# Editing a minibinder against ribose 1,5-bisphosphate phosphokinase PhnN

The target is ribose 1,5-bisphosphate phosphokinase PhnN from Rhodospirillales.

Target sequence: MAEAAQNSGGRLVLVVGPSGAGKDSVLEGARRALSGEAQFAFPRRIITRQSDPGSEEHFTLSEAAFARQREAGAFFLHWEAHGLHYALPGAIADALAGGRTVVANVSRAVIEEARRRHPATTVVVVTAPPEVLAGRLLARGREEAAAVQGRLARSAAQPSGPGVVTLMNDGPLEAAVERFLQVLRATPAEA

Starting binder sequence: QPPPVSEEEVKRRLFRALRGPDPRRLRRRARRAYALSKRVPSESFRRRFELFFDEHPEYFEDQ

This is the structural model for those sequences.
Amino acid sequence: MAEAAQNSGGRLVLVVGPSGAGKDSVLEGARRALSGEAQFAFPRRIITRQSDPGSEEHFTLSEAAFARQREAGAFFLHWEAHGLHYALPGAIADALAGGRTVVANVSRAVIEEARRRHPATTVVVVTAPPEVLAGRLLARGREEAAAVQGRLARSAAQPSGPGVVTLMNDGPLEAAVERFLQVLRATPAEA
Amino acid sequence: QPPPVSEEEVKRRLFRALRGPDPRRLRRRARRAYALSKRVPSESFRRRFELFFDEHPEYFEDQ
Repeated sequence: MAEAAQNSGGRLVLVVGPSGAGKDSVLEGARRALSGEAQFAFPRRIITRQSDPGSEEHFTLSEAAFARQREAGAFFLHWEAHGLHYALPGAIADALAGGRTVVANVSRAVIEEARRRHPATTVVVVTAPPEVLAGRLLARGREEAAAVQGRLARSAAQPSGPGVVTLMNDGPLEAAVERFLQVLRATPAEA
Repeated sequence: QPPPVSEEEVKRRLFRALRGPDPRRLRRRARRAYALSKRVPSESFRRRFELFFDEHPEYFEDQ
């Protein structure tokens, strides 16, 4: 008896992909380009931090506060990665009901749940050739990668099937952002 | 107590493996690069190297 499944014409676009793919940069580029276009929403994620809250474009909660909000049903989706907890706020359901396109970076682990909650979900896999991914991950910007807090659970899951678009980010960021904008602006049909 | 290995040496070995056409050689060479990465002094580098392998097990789990 959870929230009734609503198909309001809004579209949920989930951005996933491996470390080094540049998902956050592609998403941020699209957010800036669509600034002022009310049909698009780029919600901030809610993230737990172990010792240093709140410097990124997200909302930060303690682990205890996160658990309380999760138990209260405050999140649209939630997942765990890199020793942290992540969520999308429940308010995105209102944006979807209002016909907006909601764009968010998530773990691929929540794709099935997202599709159950909102069937009009498109998955964009941001990736690159393995040597490009490795090169970006191993570059001298070590503090960013050092924030990783242990080994990730191995997951093979490259998403496939209907509603999956692969976006190759192996060249200039601007080209990847332009291709992503084409996906976001492609209206399924204006009735 | 084996001598330390540079980040550049380990990266060079990994990239050579990733560019090769043969999946068996890729896995063998990638595993060698991974073993050498344990001798790199930087913990941050070692963790990032592990993350790559964790997200791409198809290159490294053939047994």

Every structure and binding effect described here is computed rather than measured.

## Lys11→Trp

Statement: Lys11→Trp in the starting binder, the first reference, would impair predicted recognition of the target. True?

Result: True, predicted recognition is severely impaired. Lys11, in the binder's first helix, rests against target Leu138, whereas the tryptophan candidate cannot be placed reliably. Lysine offers a flexible hydrocarbon stem with a charged tip, and a bulky, rigid ring may be a poor substitute.

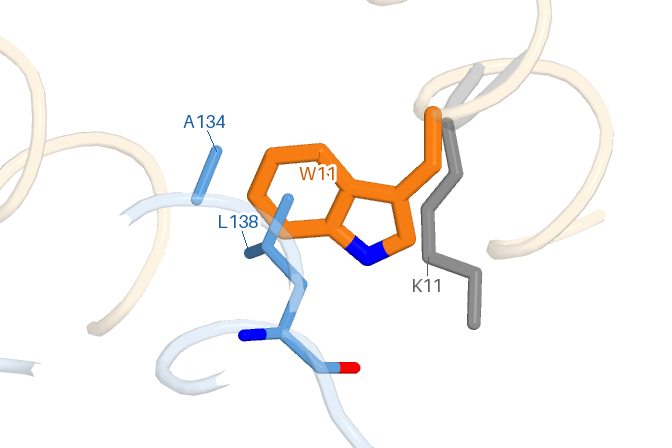
Lys11→Trp overlaid on the reference pose near Ala134 and Leu138, with the old side chain gray, the new one orange and target residues blue. Only one of the repeated predictions is pictured each time, with dashes for its possible hydrogen bonds; the description keeps to bonds found in a majority of the models.

## Arg48→Phe

Evaluate Arg48→Phe: better predicted binder, worse, or equivalent?

Result: A much worse predicted binder. From the binder's third helix, Arg48 hydrogen-bonds to the backbone of target Leu137 and Leu138 and lies against Leu137 and Arg142. Phenylalanine's side chain cannot donate hydrogen bonds, which may explain why no dependable complex emerges.

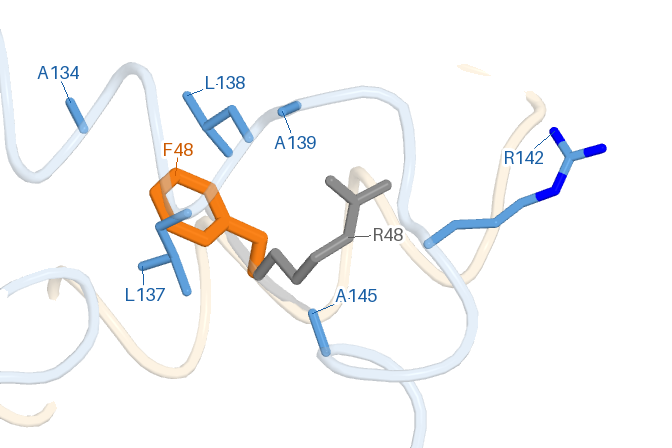
Arg48→Phe overlaid on the reference pose near target Leu137, Leu138 and Arg142.

## Glu7→Asp/Phe45→Tyr

True or false: Glu7→Asp/Phe45→Tyr strengthens predicted binding.

Result: False; predicted binding gets far weaker, and the docking becomes uncertain. Binder Glu7, in the first helix, has no lasting contact, while Phe45, in the third, meets target Leu138. A hydroxyl may be unwelcome at that greasy spot, but aspartate could also unsettle the helix.

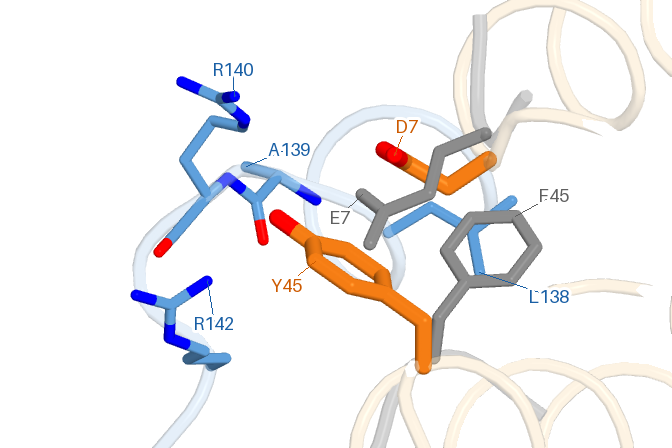
Glu7→Asp/Phe45→Tyr overlaid on the reference pose, with target Leu138, Ala139 and Arg142.

## Phe45→Ile/Phe52→Tyr

Is it correct to say that Phe45→Ile/Phe52→Tyr outperforms the reference in predicted binding?

Result: Incorrect; it is predicted to underperform. The two phenylalanines of the binder's third helix cover target Leu138 and Ala134 respectively, and the candidate has no trustworthy placement. Isoleucine shortens one side chain and tyrosine makes the other more polar. Either could disturb the hydrophobic fit.

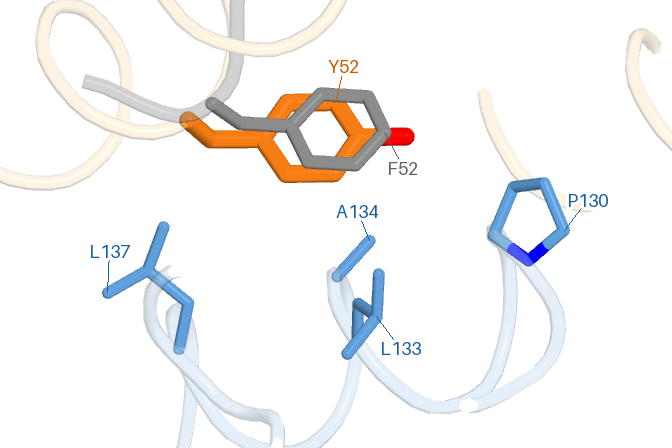
Phe52→Tyr overlaid on the reference pose near target Leu133, Ala134 and Leu137.

## Arg48→Lys/His56→Tyr

Is Arg48→Lys/His56→Tyr a predicted upgrade?

Result: No, a steep predicted downgrade. In the reference, binder Arg48 bonds to the target backbone, and His56, just past the third helix, grazes target Pro18 and Leu133. The candidate's position on the target is unresolved. Lysine has fewer ways to hydrogen-bond and tyrosine needs more room, but this pair alone cannot show which matters.

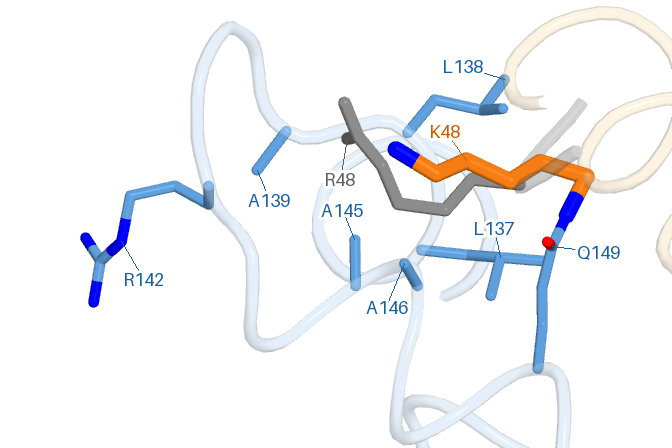
Arg48→Lys near target Leu137, Leu138 and Arg142.

## Arg48→Lys

Tighter or looser predicted binding after Arg48→Lys alone?

Result: Neither, really, so the reference stays. Binder Lys48 lies along target Leu137 and Leu138 and hydrogen-bonds to the backbone of Gly141, replacing arginine's backbone bonds. A long, positive donor seems to suffice here. This implicates His56→Tyr in the previous loss, by itself or in combination with lysine.

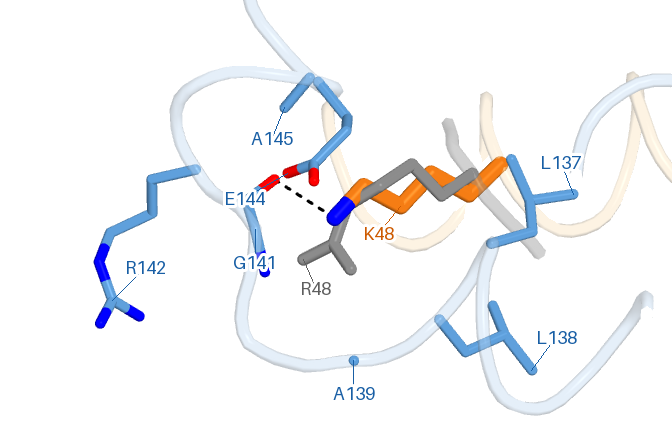
Arg48→Lys with target Leu137, Leu138 and Gly141.

## Asp54→Glu/Glu61→Leu

Statement: Asp54→Glu/Glu61→Leu would impair predicted recognition. True?

Result: Not true; predicted recognition stays steady, and the edits are not kept. Binder Asp54, in the third helix, skims target Arg151, Leu152 and Arg154, while Glu54 keeps the charge and skims Ser155. Position 61, in the binder's tail, stays clear of the target. Little is at stake in either contact pattern.

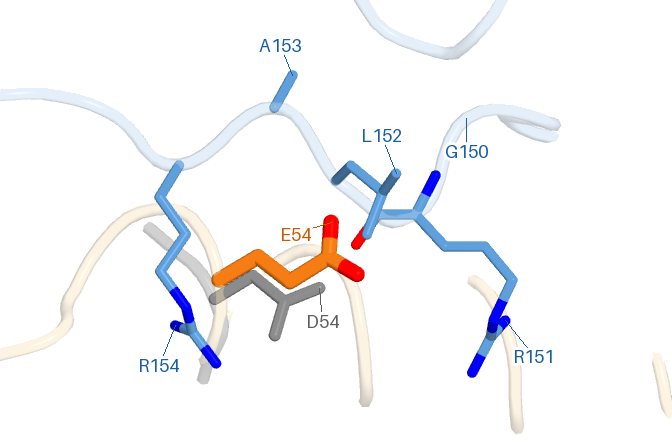
Asp54→Glu near target Arg151, Leu152 and Arg154.

## Phe15→Val

Evaluate Phe15→Val: better predicted binder, worse, or equivalent?

Result: A better predicted binder, and the new reference. Phe15, in the binder's first helix, presses against target Ala134 and Gly135. Valine only brushes Glu131 and Gly135, but binder Leu14 now reaches Ala134. Removing the ring plausibly lets the helix settle better against this flat stretch of small target residues.

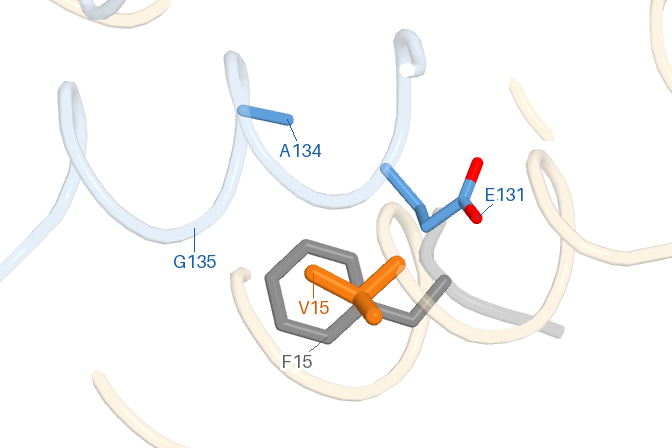
Phe15→Val facing target Glu131, Ala134 and Gly135.

## Lys11→Val

True or false: Lys11→Val strengthens predicted binding.

Result: False; predicted binding weakens sharply. Binder Lys11 now lies across target Gly135 and Leu138, and with valine no convincing arrangement is found. Since both a larger and a smaller hydrophobic residue lose ground, lysine's slender reach, its charge, or both probably matter.

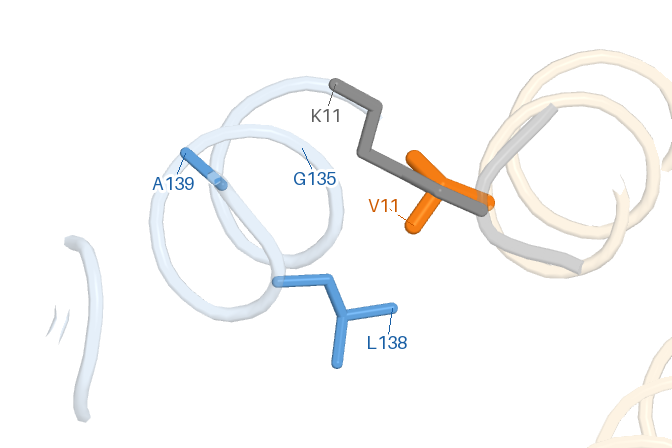
Lys11→Val overlaid on the reference pose near target Gly135, Leu138 and Ala139.

## Val15→Ile/Glu58→Gln

Is it correct to say that Val15→Ile/Glu58→Gln outperforms the reference in predicted binding?

Result: Correct; it is predicted to do better, and both edits carry forward. Binder Ile15 keeps valine's light contacts with target Glu131 and Gly135 and also grazes Ala134. Position 58, in the tail, loses a negative charge without engaging the target. Isoleucine may fill the space better, though neither edit can be credited separately.

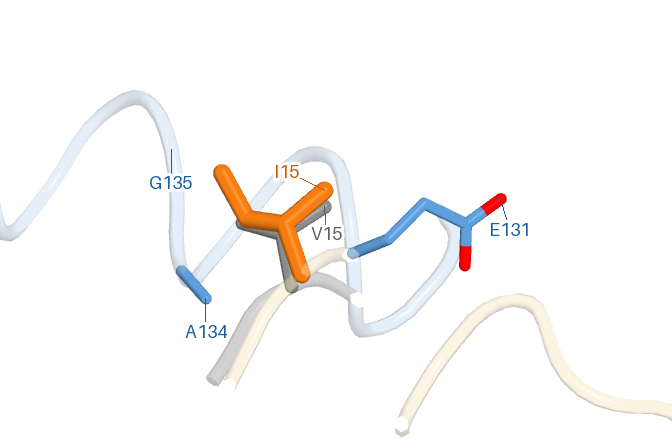
Val15→Ile facing target Glu131, Ala134 and Gly135.

## Phe49→Trp/Phe52→Asn

Is Phe49→Trp/Phe52→Asn a predicted upgrade?

Result: No, a major predicted downgrade, with no reliable docking. In the binder's third helix, Phe49 contacts target Leu138, and Phe52 now spans Leu133, Ala134 and Leu137. Tryptophan may crowd the first site, and small, polar asparagine may leave the second poorly covered. Their shares of the loss are unknown.

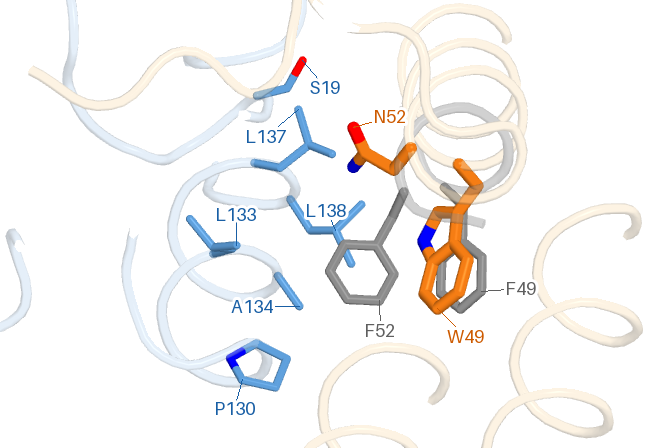
Phe49→Trp/Phe52→Asn overlaid on the reference pose, with target Leu133, Ala134, Leu137 and Leu138.

## Leu51→Ile/Asp62→Pro

Tighter or looser predicted binding after Leu51→Ile/Asp62→Pro?

Result: Tighter in the prediction, making this the new reference. Binder Leu51, in the third helix, touches target Ser19 and Leu137. Isoleucine keeps Leu137 and trades Ser19 for Ala147, while binder Glu55 gains contact with target Gly150. The changed branching may suit this nonpolar surface, although Pro62 could contribute despite staying off the target.

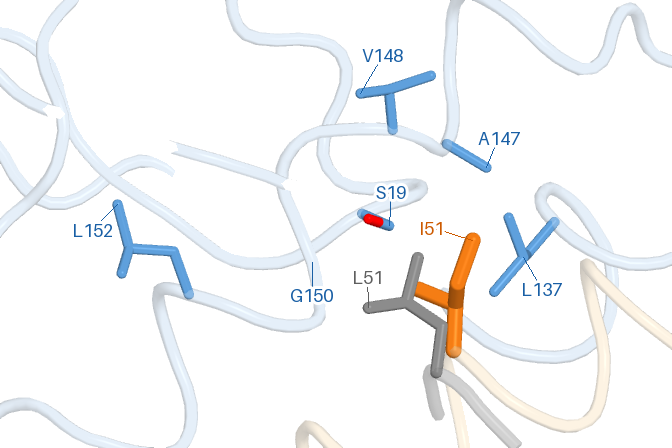
Leu51→Ile among target Ser19, Leu137 and Ala147.

## Ser44→Gly

Statement: Ser44→Gly would impair predicted recognition. True?

Result: Not true; predicted recognition holds about level, and the reference stands. Ser44, in the binder's third helix, has a glancing contact with target Arg142 that glycine lacks. Binder Asp54 also loses a backbone hydrogen bond with target Arg154, and Glu55 loses touch with Gly150, suggesting these contacts are dispensable.

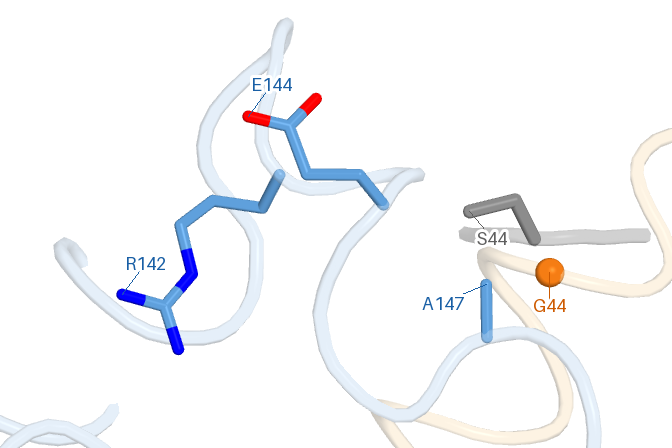
Ser44→Gly near target Arg142, Glu144 and Ala147.

## Ile51→Val/Glu55→Lys

Evaluate Ile51→Val/Glu55→Lys: better predicted binder, worse, or equivalent?

Result: A far worse predicted binder, with no well-defined complex. Binder Ile51 bridges target Leu137 and Ala147. Glu55, also in the third helix, nestles against target Pro18, Ser19 and Gly150 and hydrogen-bonds to Ser19, including its backbone. Lysine reverses the charge and cannot accept such bonds, a likely cost, though valine's shorter reach may also hurt.

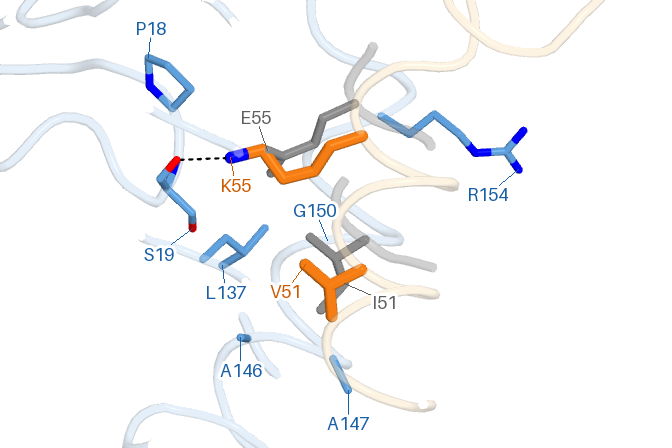
Ile51→Val/Glu55→Lys with target Pro18, Ser19, Leu137 and Ala147.

## Arg16→Glu

True or false: Arg16→Glu strengthens predicted binding.

Result: False; predicted binding is essentially unchanged, and the edit is dropped. Neither residue engages the target from this position in the binder's first helix, which probably explains why even a charge reversal passes unnoticed.

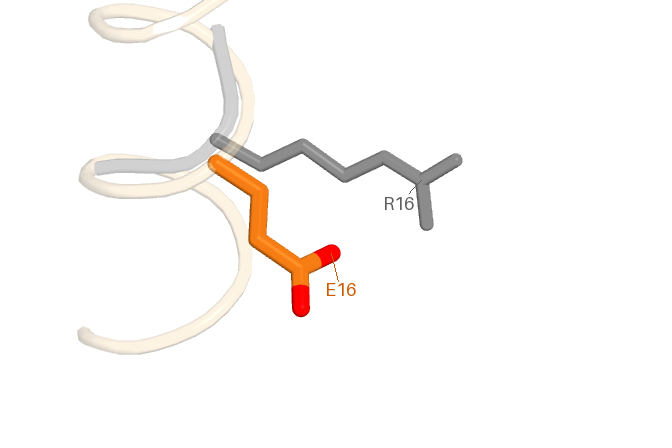
Arg16→Glu, with no target residue near enough to be drawn.

## Ser6→Pro

Is it correct to say that Ser6→Pro outperforms the reference in predicted binding?

Result: Incorrect; predicted performance is on par, so serine stays. This loop position before the binder's first helix makes no persistent contact either way. Binder Ile15 sits more firmly against target Gly135, while Asp54's backbone bond with target Arg154 and Glu55's contact with Gly150 disappear. These shifts apparently matter little or cancel out.

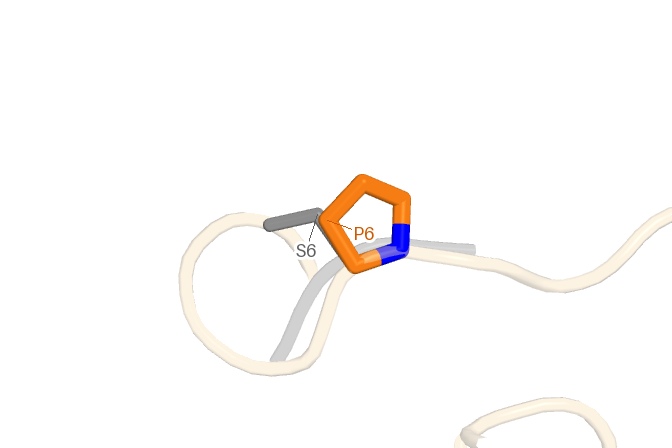
Ser6→Pro, with no target residue within drawing range.

## Arg47→Asn/Glu55→Phe

Is Arg47→Asn/Glu55→Phe a predicted upgrade?

Result: No, a large predicted downgrade. Arg47, in the binder's third helix, forms a salt bridge with target Glu144, whereas asparagine merely brushes Ala147 and Val148. Binder Phe55 meets target Pro18 and Arg108 but forfeits the Ser19 hydrogen bonds. Binder Phe52 also slips off target Leu133 and Leu137, and Asp54 loses its backbone bond with Arg154. Losing either polar anchor could loosen the helix.

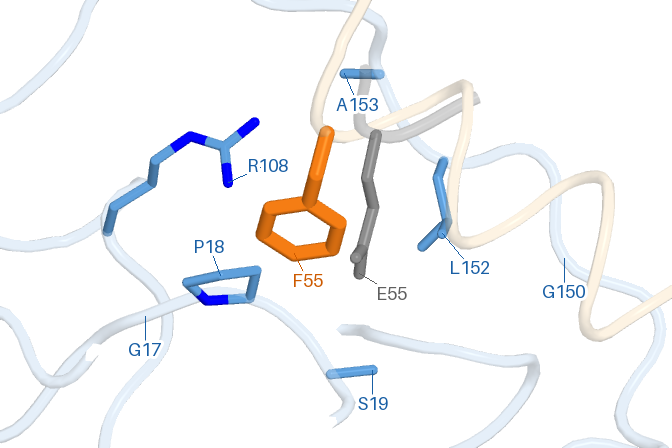
Glu55→Phe near target Pro18, Ser19 and Arg108.

## What the target wants from a binder

The best design carries Phe15→Ile/Leu51→Ile/Glu58→Gln/Asp62→Pro. It is predicted to bind far better than the start, with a confidently modelled interface.

Final binder sequence: QPPPVSEEEVKRRLIRALRGPDPRRLRRRARRAYALSKRVPSESFRRRFEIFFDEHPQYFEPQ

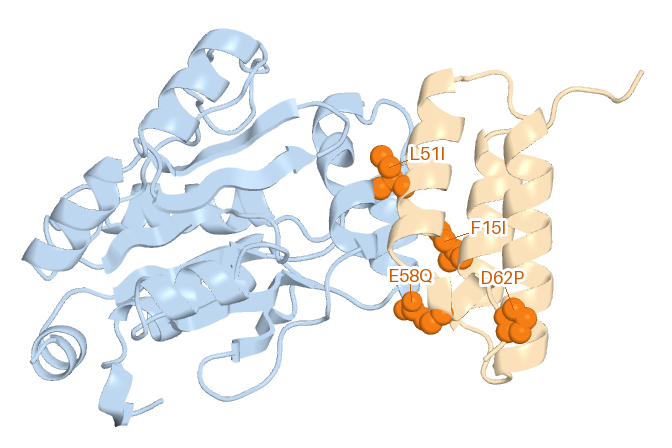
The final complex, with the target pale blue, the binder pale orange and side chains that differ from the start as orange spheres.

The predictions favor hydrophobic cover for the target helix running from Pro130 to Leu138. Binder Phe45 and Phe49 meet Leu138, Phe52 spans Leu133, Ala134 and Leu137, and Ile51 links Leu137 to Ala147. From the first helix, binder Leu14 covers target Ala134, and Leu18 meets Pro130 and Glu131. Binder position 15 does better with valine or isoleucine than with phenylalanine, and position 11 favors lysine over tryptophan or valine.

Around that core, the predictions favor matched polar groups: arginine or lysine at binder position 48 for the target backbone, Glu55 for target Ser19, and Arg47 for target Glu144. Binder Asp54 forms salt bridges with target Arg151 and Arg154, although glutamate appears tolerable there in an earlier design.

The predictions argue against an aromatic ring at binder position 48 and caution against tyrosine at 56. They also discourage replacing Phe45, Phe49, Phe52, Arg47 or Glu55, or shortening Ile51, though that evidence comes only from paired edits. The edits tried at binder positions 6, 16, 44 and 61 make little predicted difference.